# Refining a nanobody against a Kribbella peptidase C39-like protein

The target is a peptidase C39-like domain-containing protein from Kribbella.

Target sequence: MSAVMFPVGHYNGVLPSAIGAPNHVVRVGMAHHRLTAAEFTAWMLAHGLGDAAGEPWTSRQIVRQGNELGLDDIAEDLTELAGRGLVVPIDAADPDIADLAGSYQLHGLMIGLGDTAERPGHHRIGLPETGTVAVLDPDSYELWRWARTTPSLWASCTLRAALTSTTDRVDDPITAVGGVLRDVRNLVAQGCGYLDVVR

Starting nanobody, numbered sequentially rather than by an antibody scheme: QVQLVESGGGLVQAGGSLRLSCAASGSTFSIYAMGWYRQAPGKQREVVATSILGDLIKYADSVKGRFTISRDNDKNTVDLQMNNLKPEDTADYYCRAGVYMTVFINRSYWGQGTQVTVSS

In silico complex, binder last:
């Protein structure tokens, strides 16, 4: 089973430096991480391709994308970033998946711009000044919409399991893990959200 | 949408020099990377040189010391100075831009290409 890579943190832009090249800053929880251009590029590539066909985004795929840019050290950069908590490999089949999903929260970005007539049940996300950035399917939209009130990805799984139950039996949140992780993967790749550590 | 326009290609004798230029135009996207790629007939497209975030520069081994990439972020242009050209450098040369829209949307755009022919 291959783990899917997720970037962690919110990009806070470039910090000016009195000496040398400015650093890119990513905030994880209360910590601010300064990244070199190479490290930041690896972190950016961990977000995925915005129009990816739902393929898993593993370290191997990230390395391949870095090689297209002429970068030889992406695997080492990913290992360093993981050690700093800036990327996390998550396998839905991990026996500790409830703890892993409980350690991270989805934070929504952008705003809702309304339904699209061409794909019923789908919702446009973006900004008024830039327009639509993504069109989310119903499941991704609900995940994005409720991100603020679900304090962890495990809580997101619990909510999805509760909302999609069609019988009188109670669905275990574990049944929603694969779908939630896939949808988070896609939200991150489209710029509609980011993961942060749970406080 | 980003449009890329290459210029500067042509015919040159071995040992000569050419300077390729690429200008990006379009909406208000942030360009984080620009680079040059080439494709000889019957070959796969390969990376020649890239400039990432303005200060991370990479070259293919076959062009190190002969080619220099330079980038002007204010004008969204990237140039490739090609010196000591060899017949093996004959190819179509393509500009590529890596672009962020708002918030981490990573898109790539390609130019139409400019041909470089190096005669012996």
């Amino acid at each position: 089973m291959s783990a899917v890579m997720f970037p962690v943190g919110h990009y806070n832009g470039v910090l000016p430096s009195a000496i040398g090249a400015p650093n890119h800053v990513v905030r994880v929880g209360m910590a601010h991480h300064r990244l070199t251009a190479a490290e930041f590029t690896a972190w950016m590539l961990a977000h995925g391709l915005g129009d990816a066909a739902g393929e898993p985004w593993t370290s191997r795929q990230i390395v391949r994308q870095g090689n297209e840019l002429g970068l030889d050290d992406i695997a080492e950069d990913l290992t360093e970033l993981a050690g700093r908590g800036l990327v996390v490999p998550i396998d839905a089949a991990d026996p500790d998946i409830a703890d892993l999903a409980g350690s991270y929260q989805l934070h929504g970005l952008m705003i809702g711009l309304g339904d699209t007539a061409e794909r019923p049940g789908h919702h446009r996300i973006g900004l008024p000044e830039t327009g639509t950035v993504a069109v989310l399917d119903p499941d991704s939209y609900e995940l994005w919409r409720w991100a603020r009130t679900t304090p962890s990805l495990w809580a997101s799984c619990t909510l999805r399991a509760a909302l999609t139950s069609t019988t009188d039996r109670v669905d275990d949140p574990i049944t929603a893990v694969g779908g939630v992780l896939r949808d988070v993967r896609n939200l991150v790749a489209q710029g509609c959200g980011y993961l942060d550590v749970v406080r | 949408q980003v449009q890329l326009v290459e210029s500067g290609g042509g015919l040159v004798q071995a040992g000569g020099s050419l300077r390729l230029s690429c200008a990006a135009s379009g909406s208000t996207f942030s360009i984080y990377a620009m680079g040059w790629y080439r494709q000889a007939p019957g070959k796969q497209r390969e990376v020649v040189a890239t400039s990432i975030l303005g200060d991370l520069i990479k070259y293919a081994d076959s062009v190190k010391g002969r080619f220099t990439i330079s980038r002007d972020n204010d004008k969204n242009t990237v140039d490739l100075q090609m010196n000591n050209l060899k017949p093996e450098d004959t190819a179509d040369y393509y500009c590529r831009a890596g672009v962020y829209m708002t918030v981490f949307i990573n898109r790539s755009y390609w130019g139409q290409g400019t041909q470089v022919t190096v005669s012996s």

Nothing here has been tested at the bench: every structure and every effect on binding is a computer prediction.

## 1. Y100L and N106M

Suppose a colleague expects the CDR3 mutations Y100L and N106M to weaken the starting binder. Do the predictions agree? No, they indicate stronger binding, and this variant becomes the current lead.

Leu100 rests on the target's Met44, as Tyr100 did. Asn106 only grazed the target, whereas Met106 lies against Met44 and Leu45. Extra nonpolar contact with this helix plausibly helps, though neither mutation can claim the credit alone.

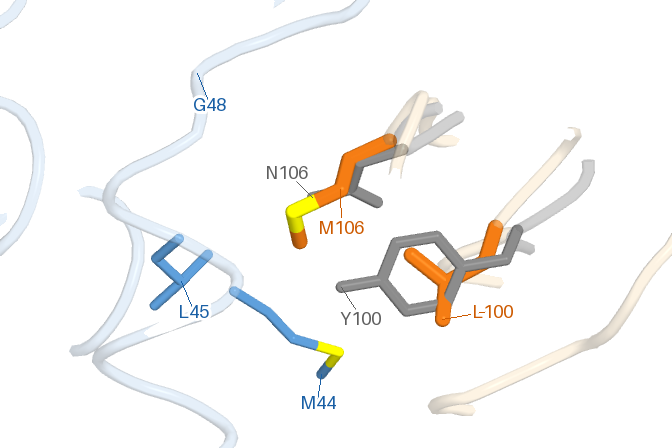
Y100L and N106M near target Met44, Leu45 and Gly48, with old side chains gray, new ones orange and target residues blue. Throughout, dashed lines are the polar contacts of just the one model drawn; the description keeps to bonds found in a majority of the models.

## 2. I105N

Before you order I105N, in CDR3, would you expect it to hurt binding? It is actually predicted to help, and it joins the current lead.

Ile105 touched the target's Val133 and Gln190. Asn105 gives up Val133 but stays against Gln190 and hydrogen-bonds to its backbone. An amide can satisfy backbone groups that a hydrocarbon cannot, which may explain the gain.

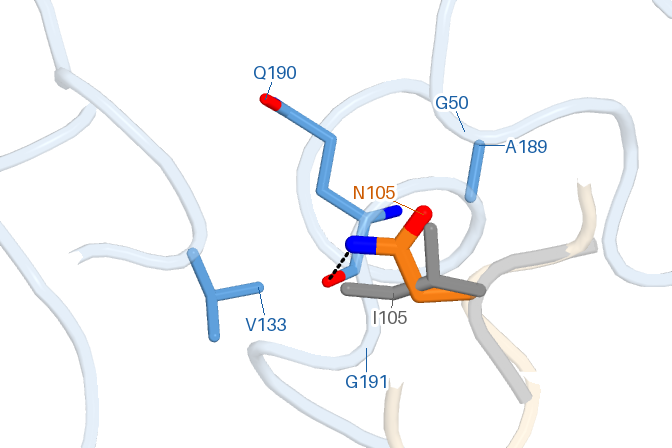
I105N beside target Val133, Gln190 and Gly191.

## 3. M106V and R107N

What do M106V and R107N, both in CDR3, do to binding? They weaken it in the model, so both are dropped.

Val106 keeps the backbone hydrogen bond to target Gly50 but lacks methionine's reach to Met44 and Leu45. Asn107 hardly meets Asp51, which Arg107 leaned on. Either shortened side chain could be responsible.

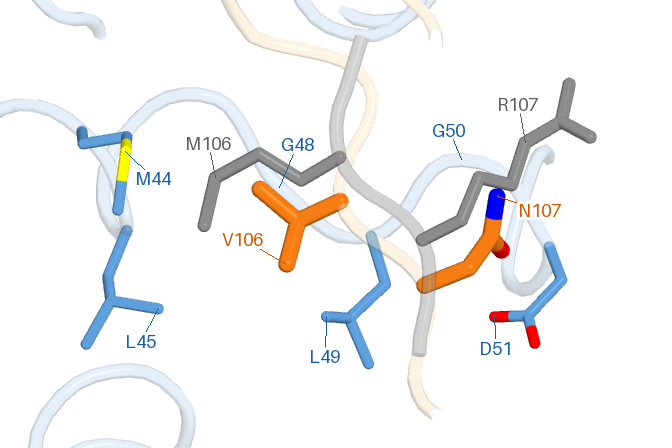
M106V and R107N with target Met44, Leu45, Gly50 and Asp51.

## 4. Y32I and T50Y

Is binding enhanced by Y32I in CDR1 together with T50Y in CDR2? No, predicted binding is greatly diminished, and the current lead stands.

Tyr32 lay against target Met44, while Thr50 nestled against Leu69 and hydrogen-bonded to its backbone. The variant cannot be placed reliably on the target. Tyrosine may be too bulky for position 50, but losing the ring at 32 could also matter.

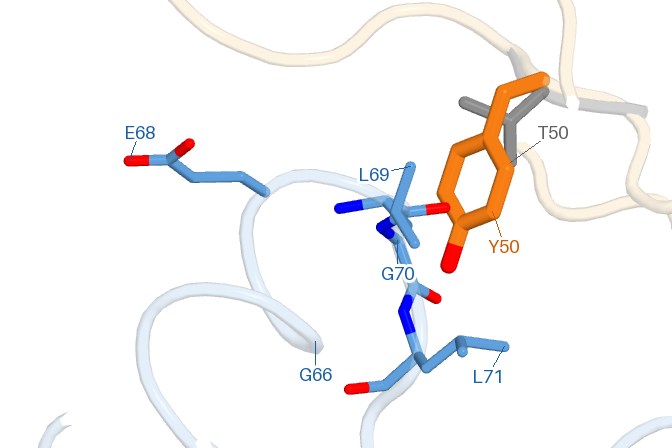
T50Y laid onto the earlier design's pose, near target Glu68, Leu69 and Gly70.

## 5. I52L

As you work through a panel of designs, would you expect I52L in CDR2 to make the binder stick better? It makes predicted binding much worse and is set aside.

Ile52 fits among the target's Thr41, Leu69 and Leu71. Leu52 keeps the leucine contacts but loses Thr41. That small difference hardly explains so large a drop; perhaps the site depends on isoleucine's shape, branched close to the backbone.

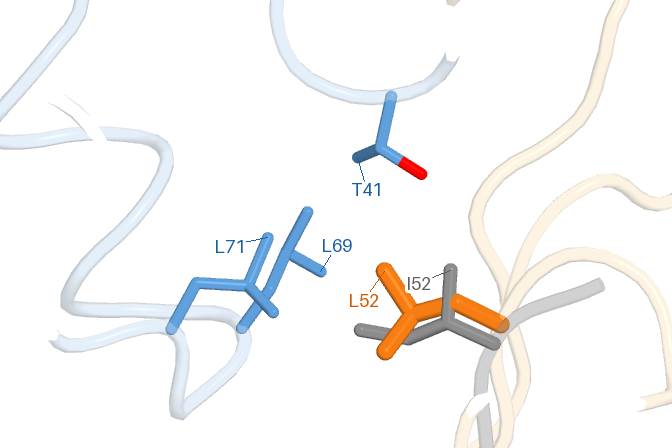
I52L among target Thr41, Leu69 and Leu71.

## 6. L56H and F104Y

Your colleague thinks L56H in CDR2 with F104Y in CDR3 binds more poorly than the current lead. Is that so? No, computed binding is comparable, and neither mutation is adopted.

His56 abandons leucine's contacts with target Ala37 and Ala38. Tyr104 remains against Tyr11, Trp43 and His47, adding hydrogen bonds to His10 and the Tyr11 backbone but leaving Phe40 and Met44. The whole binder shifts: its Lys58 gains a salt bridge to target Asp72, while its Thr50 loses the hydrogen bond to Leu69. Gains and losses may cancel.

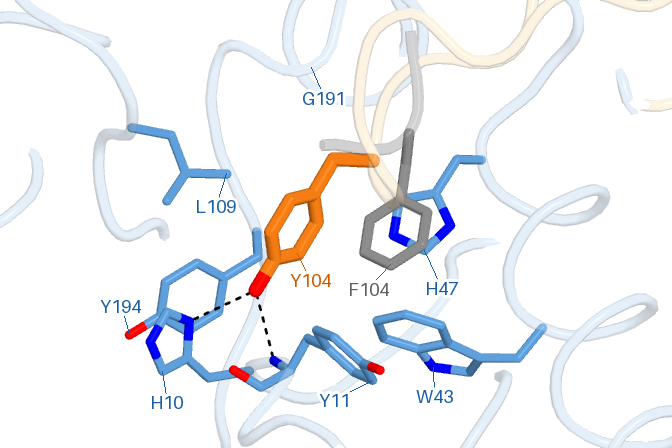
F104Y with target His10, Tyr11, Trp43 and His47.

## 7. I52Y

Before I52Y goes on the order sheet, does it hurt binding? Yes, predicted binding suffers badly, so Ile52 stays.

No dependable binding arrangement emerges for this variant. A large ring probably cannot fit where the binder's isoleucine meets target Thr41, Leu69 and Leu71.

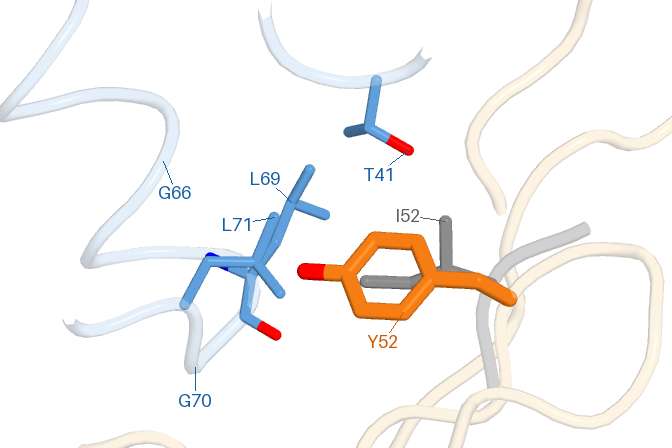
I52Y laid onto the earlier design's pose, among target Thr41, Leu69 and Leu71.

## 8. R96L

What does R96L, in CDR3, do to binding? It sharply weakens modelled binding and is rejected.

Arg96 forms a salt bridge with the target's Glu68. Short, uncharged Leu96 scarcely reaches that residue, and the binder's Lys58 also loses Gly70 and Leu71. New hydrogen bonds elsewhere apparently cannot make up for the missing charge pair.

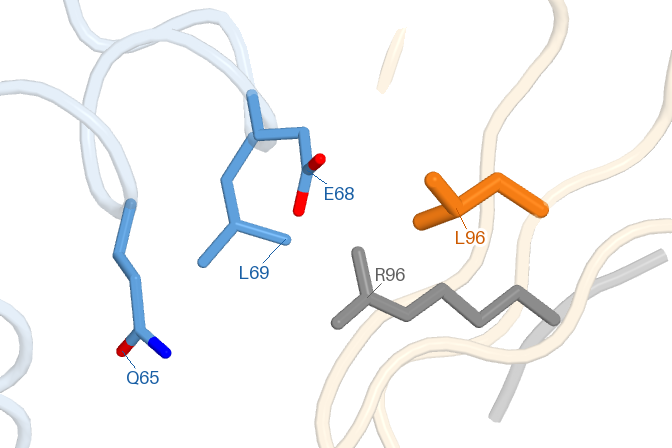
R96L near target Gln65, Glu68 and Leu69.

## 9. G98Y

Is binding enhanced by G98Y, in CDR3? Yes, the prediction improves, and Tyr98 enters the current lead.

Gly98 had no side chain and no consistent contact. Tyr98 lays its ring against target Leu69 and hydrogen-bonds to Gln65, seemingly filling unused space with both nonpolar and polar chemistry. The binder's Tyr32 also gains Phe40 and a hydrogen bond to Thr41, although its Met106 slips off Leu45.

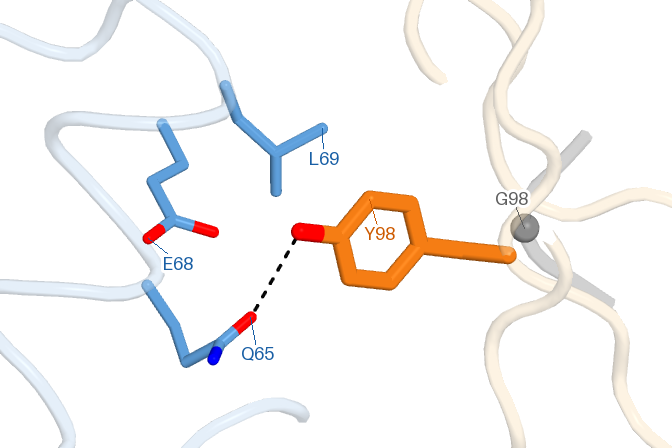
G98Y with target Gln65, Glu68 and Leu69.

## 10. R96Y

Next in the panel, does R96Y make the binder stick better? No, computed binding is far worse, and Arg96 remains.

Tyr96 trades the salt bridge for a hydrogen bond to the backbone of target Glu68. The binder's framework Arg45 now pairs with Glu68, yet this offers no rescue, suggesting that it matters where the positive charge comes from. Binder Ile52 also loses contact with Leu69.

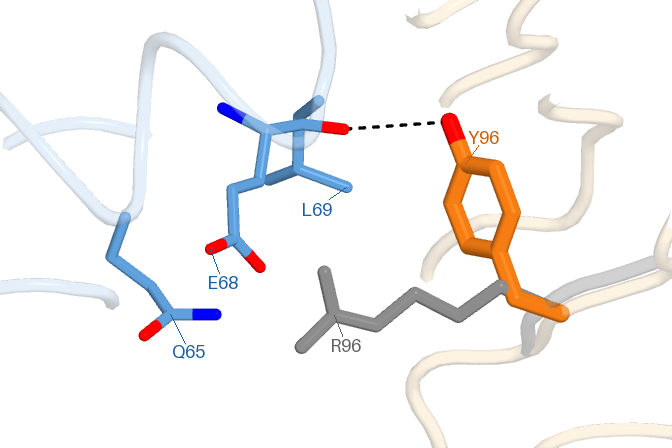
R96Y beside target Gln65, Glu68 and Leu69.

## 11. D55H and R96K

Would your colleague be justified in expecting poorer binding from D55H in CDR2 with R96K? No, predicted binding is comparable, and the current lead is kept.

Position 55 only brushes the target near Ala21, whether as aspartate or histidine. Lys96 preserves the salt bridge to Glu68. Alongside the leucine and tyrosine results, this suggests that position 96 needs a positive charge more than arginine specifically.

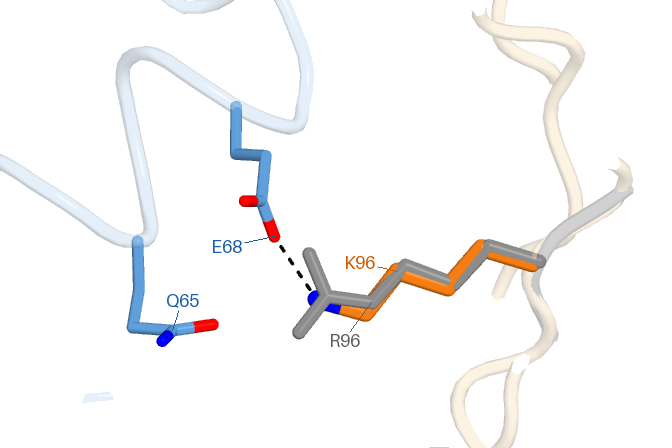
R96K with target Gln65 and Glu68.

## 12. L53Y and L100Q

Before ordering L53Y in CDR2 with L100Q in CDR3, should you worry about binding? No, the pair is essentially neutral in the model, though it is not carried forward.

Tyr53 keeps target His24 but loses Ala37, and Gln100 largely lets go of Met44. These leucine contacts appear dispensable, perhaps because other binder residues still cover the same helix.

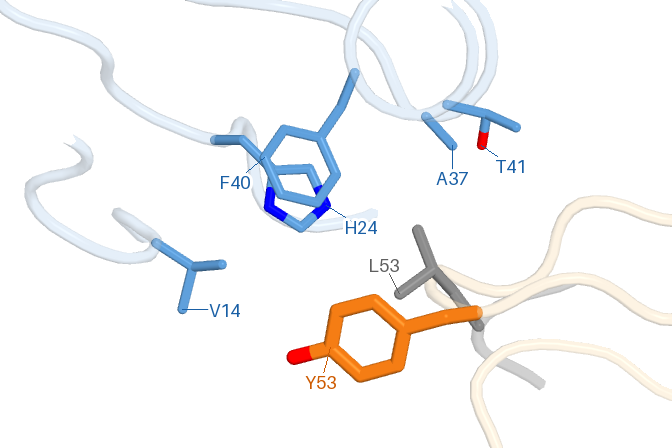
L53Y near target His24, Ala37 and Phe40.

## 13. R96L with Tyr98 present

What does R96L do now that the current lead carries Tyr98? It weakens predicted binding again, though less severely, and is discarded.

Leu96 now touches target Glu68 but cannot pair with its charge. The binder's Tyr98 picks up a hydrogen bond to Glu68, which may soften the loss of the salt bridge.

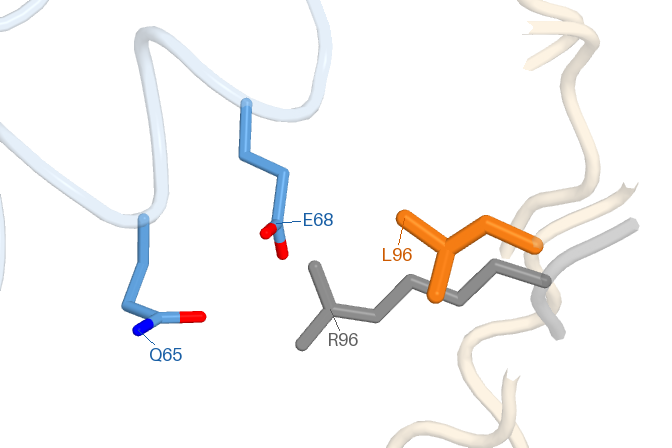
R96L beside target Gln65 and Glu68.

## 14. K58N

Is binding enhanced by K58N, in CDR2? No, computed binding is essentially unaltered, so Lys58 is retained.

Lys58 lies along the target's Gly70 and Leu71 without forming a salt bridge. Asn58 keeps Gly70 and exchanges Leu71 for a hydrogen bond to the Leu69 backbone, apparently an even trade.

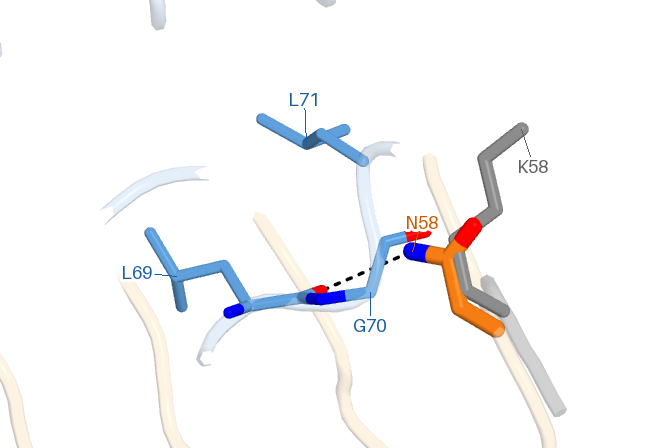
K58N along target Leu69, Gly70 and Leu71.

## 15. L53F and T102N

Does the panel's variant with L53F in CDR2 and T102N in CDR3 stick better? No, predicted binding stays roughly where it was, and the current lead is unchanged.

Phe53, like tyrosine before it, holds target His24 and loses Ala37. Asn102 keeps threonine's contacts with Met110 and Val133 and adds a hydrogen bond to the Gln190 backbone. The changes may offset each other, or each may matter little.

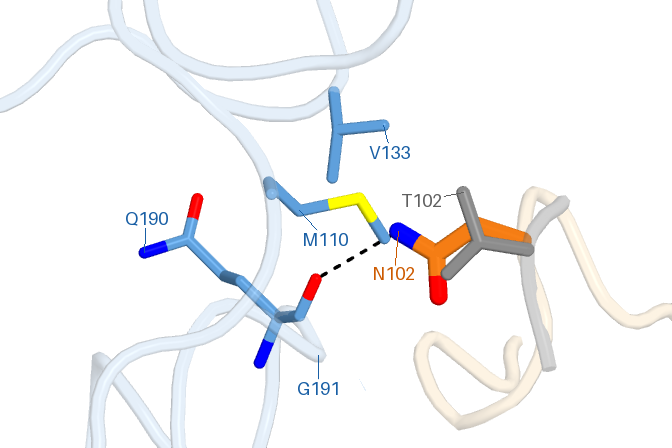
T102N with target Met110, Val133 and Gln190.

## 16. F104P

Your colleague suspects that F104P, in CDR3, binds more poorly. Does the model agree? No, it predicts comparable binding, and Phe104 stays.

Pro104 keeps target Met44 and His47 and adds Gly191, but gives up Tyr11, Trp43 and Leu109. The contacts do not readily explain why losing so much costs so little, though the binder's Val103 does move onto Met44.

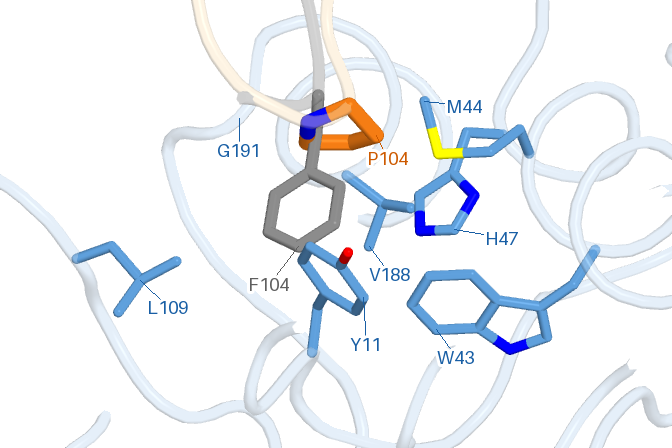
F104P among target Tyr11, Trp43, Met44, His47 and Gly191.

## 17. I52E

If you put I52E on the order sheet, should you expect binding to suffer? Yes, predicted binding falls steeply, and the mutation is left out.

Glu52 hydrogen-bonds to target Thr41 but forfeits isoleucine's contacts with Leu69 and Leu71. The binder's Leu53 and Leu56 also leave Ala37. A charged group likely suits this greasy spot poorly, although the leucine result shows that nonpolar character alone is insufficient.

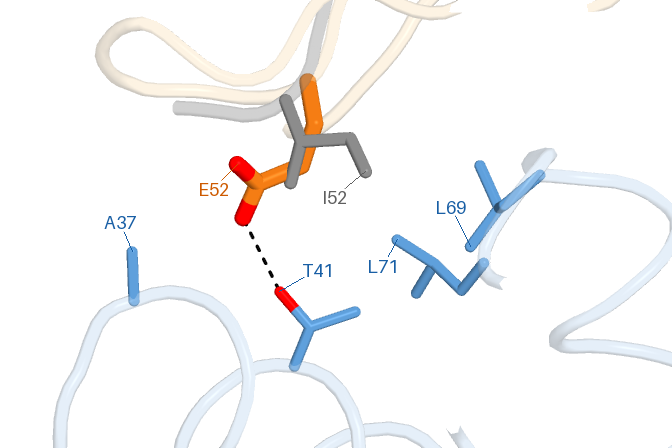
I52E near target Ala37, Thr41, Leu69 and Leu71.

## 18. R107Y

What does R107Y, in CDR3, do to binding? Nothing notable: modelled binding holds steady, and Arg107 is kept.

In the current lead, Arg107 only skims the target's Gly50 and Asp51. Tyr107 settles against both, but added contact with this loop seems to be worth little.

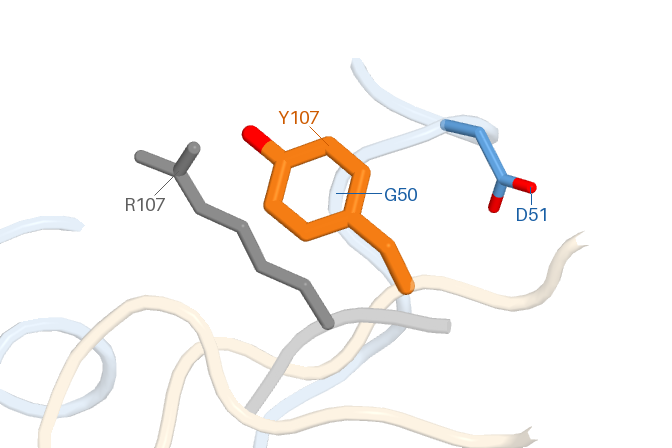
R107Y beside target Gly50 and Asp51.

## The best design and what the target favors

The best design carries G98Y, Y100L, I105N and N106M. It is predicted to bind far better than the starting nanobody, with a confidently modelled interface.

Final sequence: QVQLVESGGGLVQAGGSLRLSCAASGSTFSIYAMGWYRQAPGKQREVVATSILGDLIKYADSVKGRFTISRDNDKNTVDLQMNNLKPEDTADYYCRAYVLMTVFNMRSYWGQGTQVTVSS

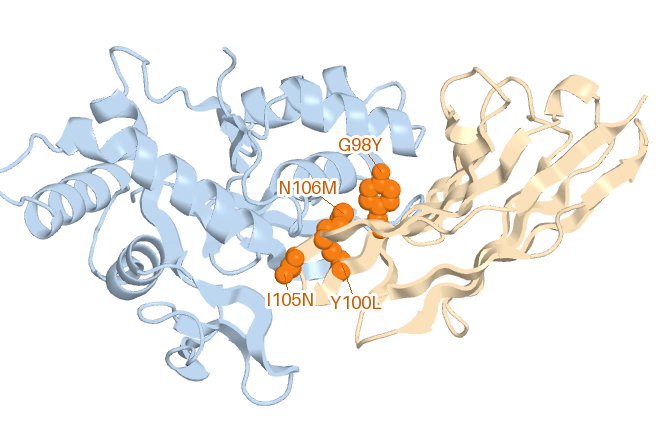
The whole final complex, with the target pale blue, the binder pale orange and side chains that differ from the start as orange spheres.

Above all, the predictions favor a firm hold on the target's Glu68 to Leu71. Binder position 52 prefers isoleucine against Leu69 and Leu71. Position 96 needs a positive charge facing Glu68, from arginine or apparently lysine. Tyrosine at 98 covers Leu69 and hydrogen-bonds to Gln65, while Thr50 bonds to the Leu69 backbone.

The target's helix around Met44 appears to favor nonpolar cover, supplied by binder Tyr32, Leu100, Phe104 and Met106, though the benefit of Met106 was never isolated. Near target Gln190, asparagine is preferred to isoleucine at binder position 105, even though its hydrogen bond does not persist in the final model.

Binder positions 53, 55, 56, 58, 100, 102, 104 and 107 accept some substitutions with little predicted change, often tested only in pairs. The predictions argue against leucine, tyrosine or glutamate at 52, an uncharged residue at 96, Y32I combined with T50Y, and shortening 106 and 107 together.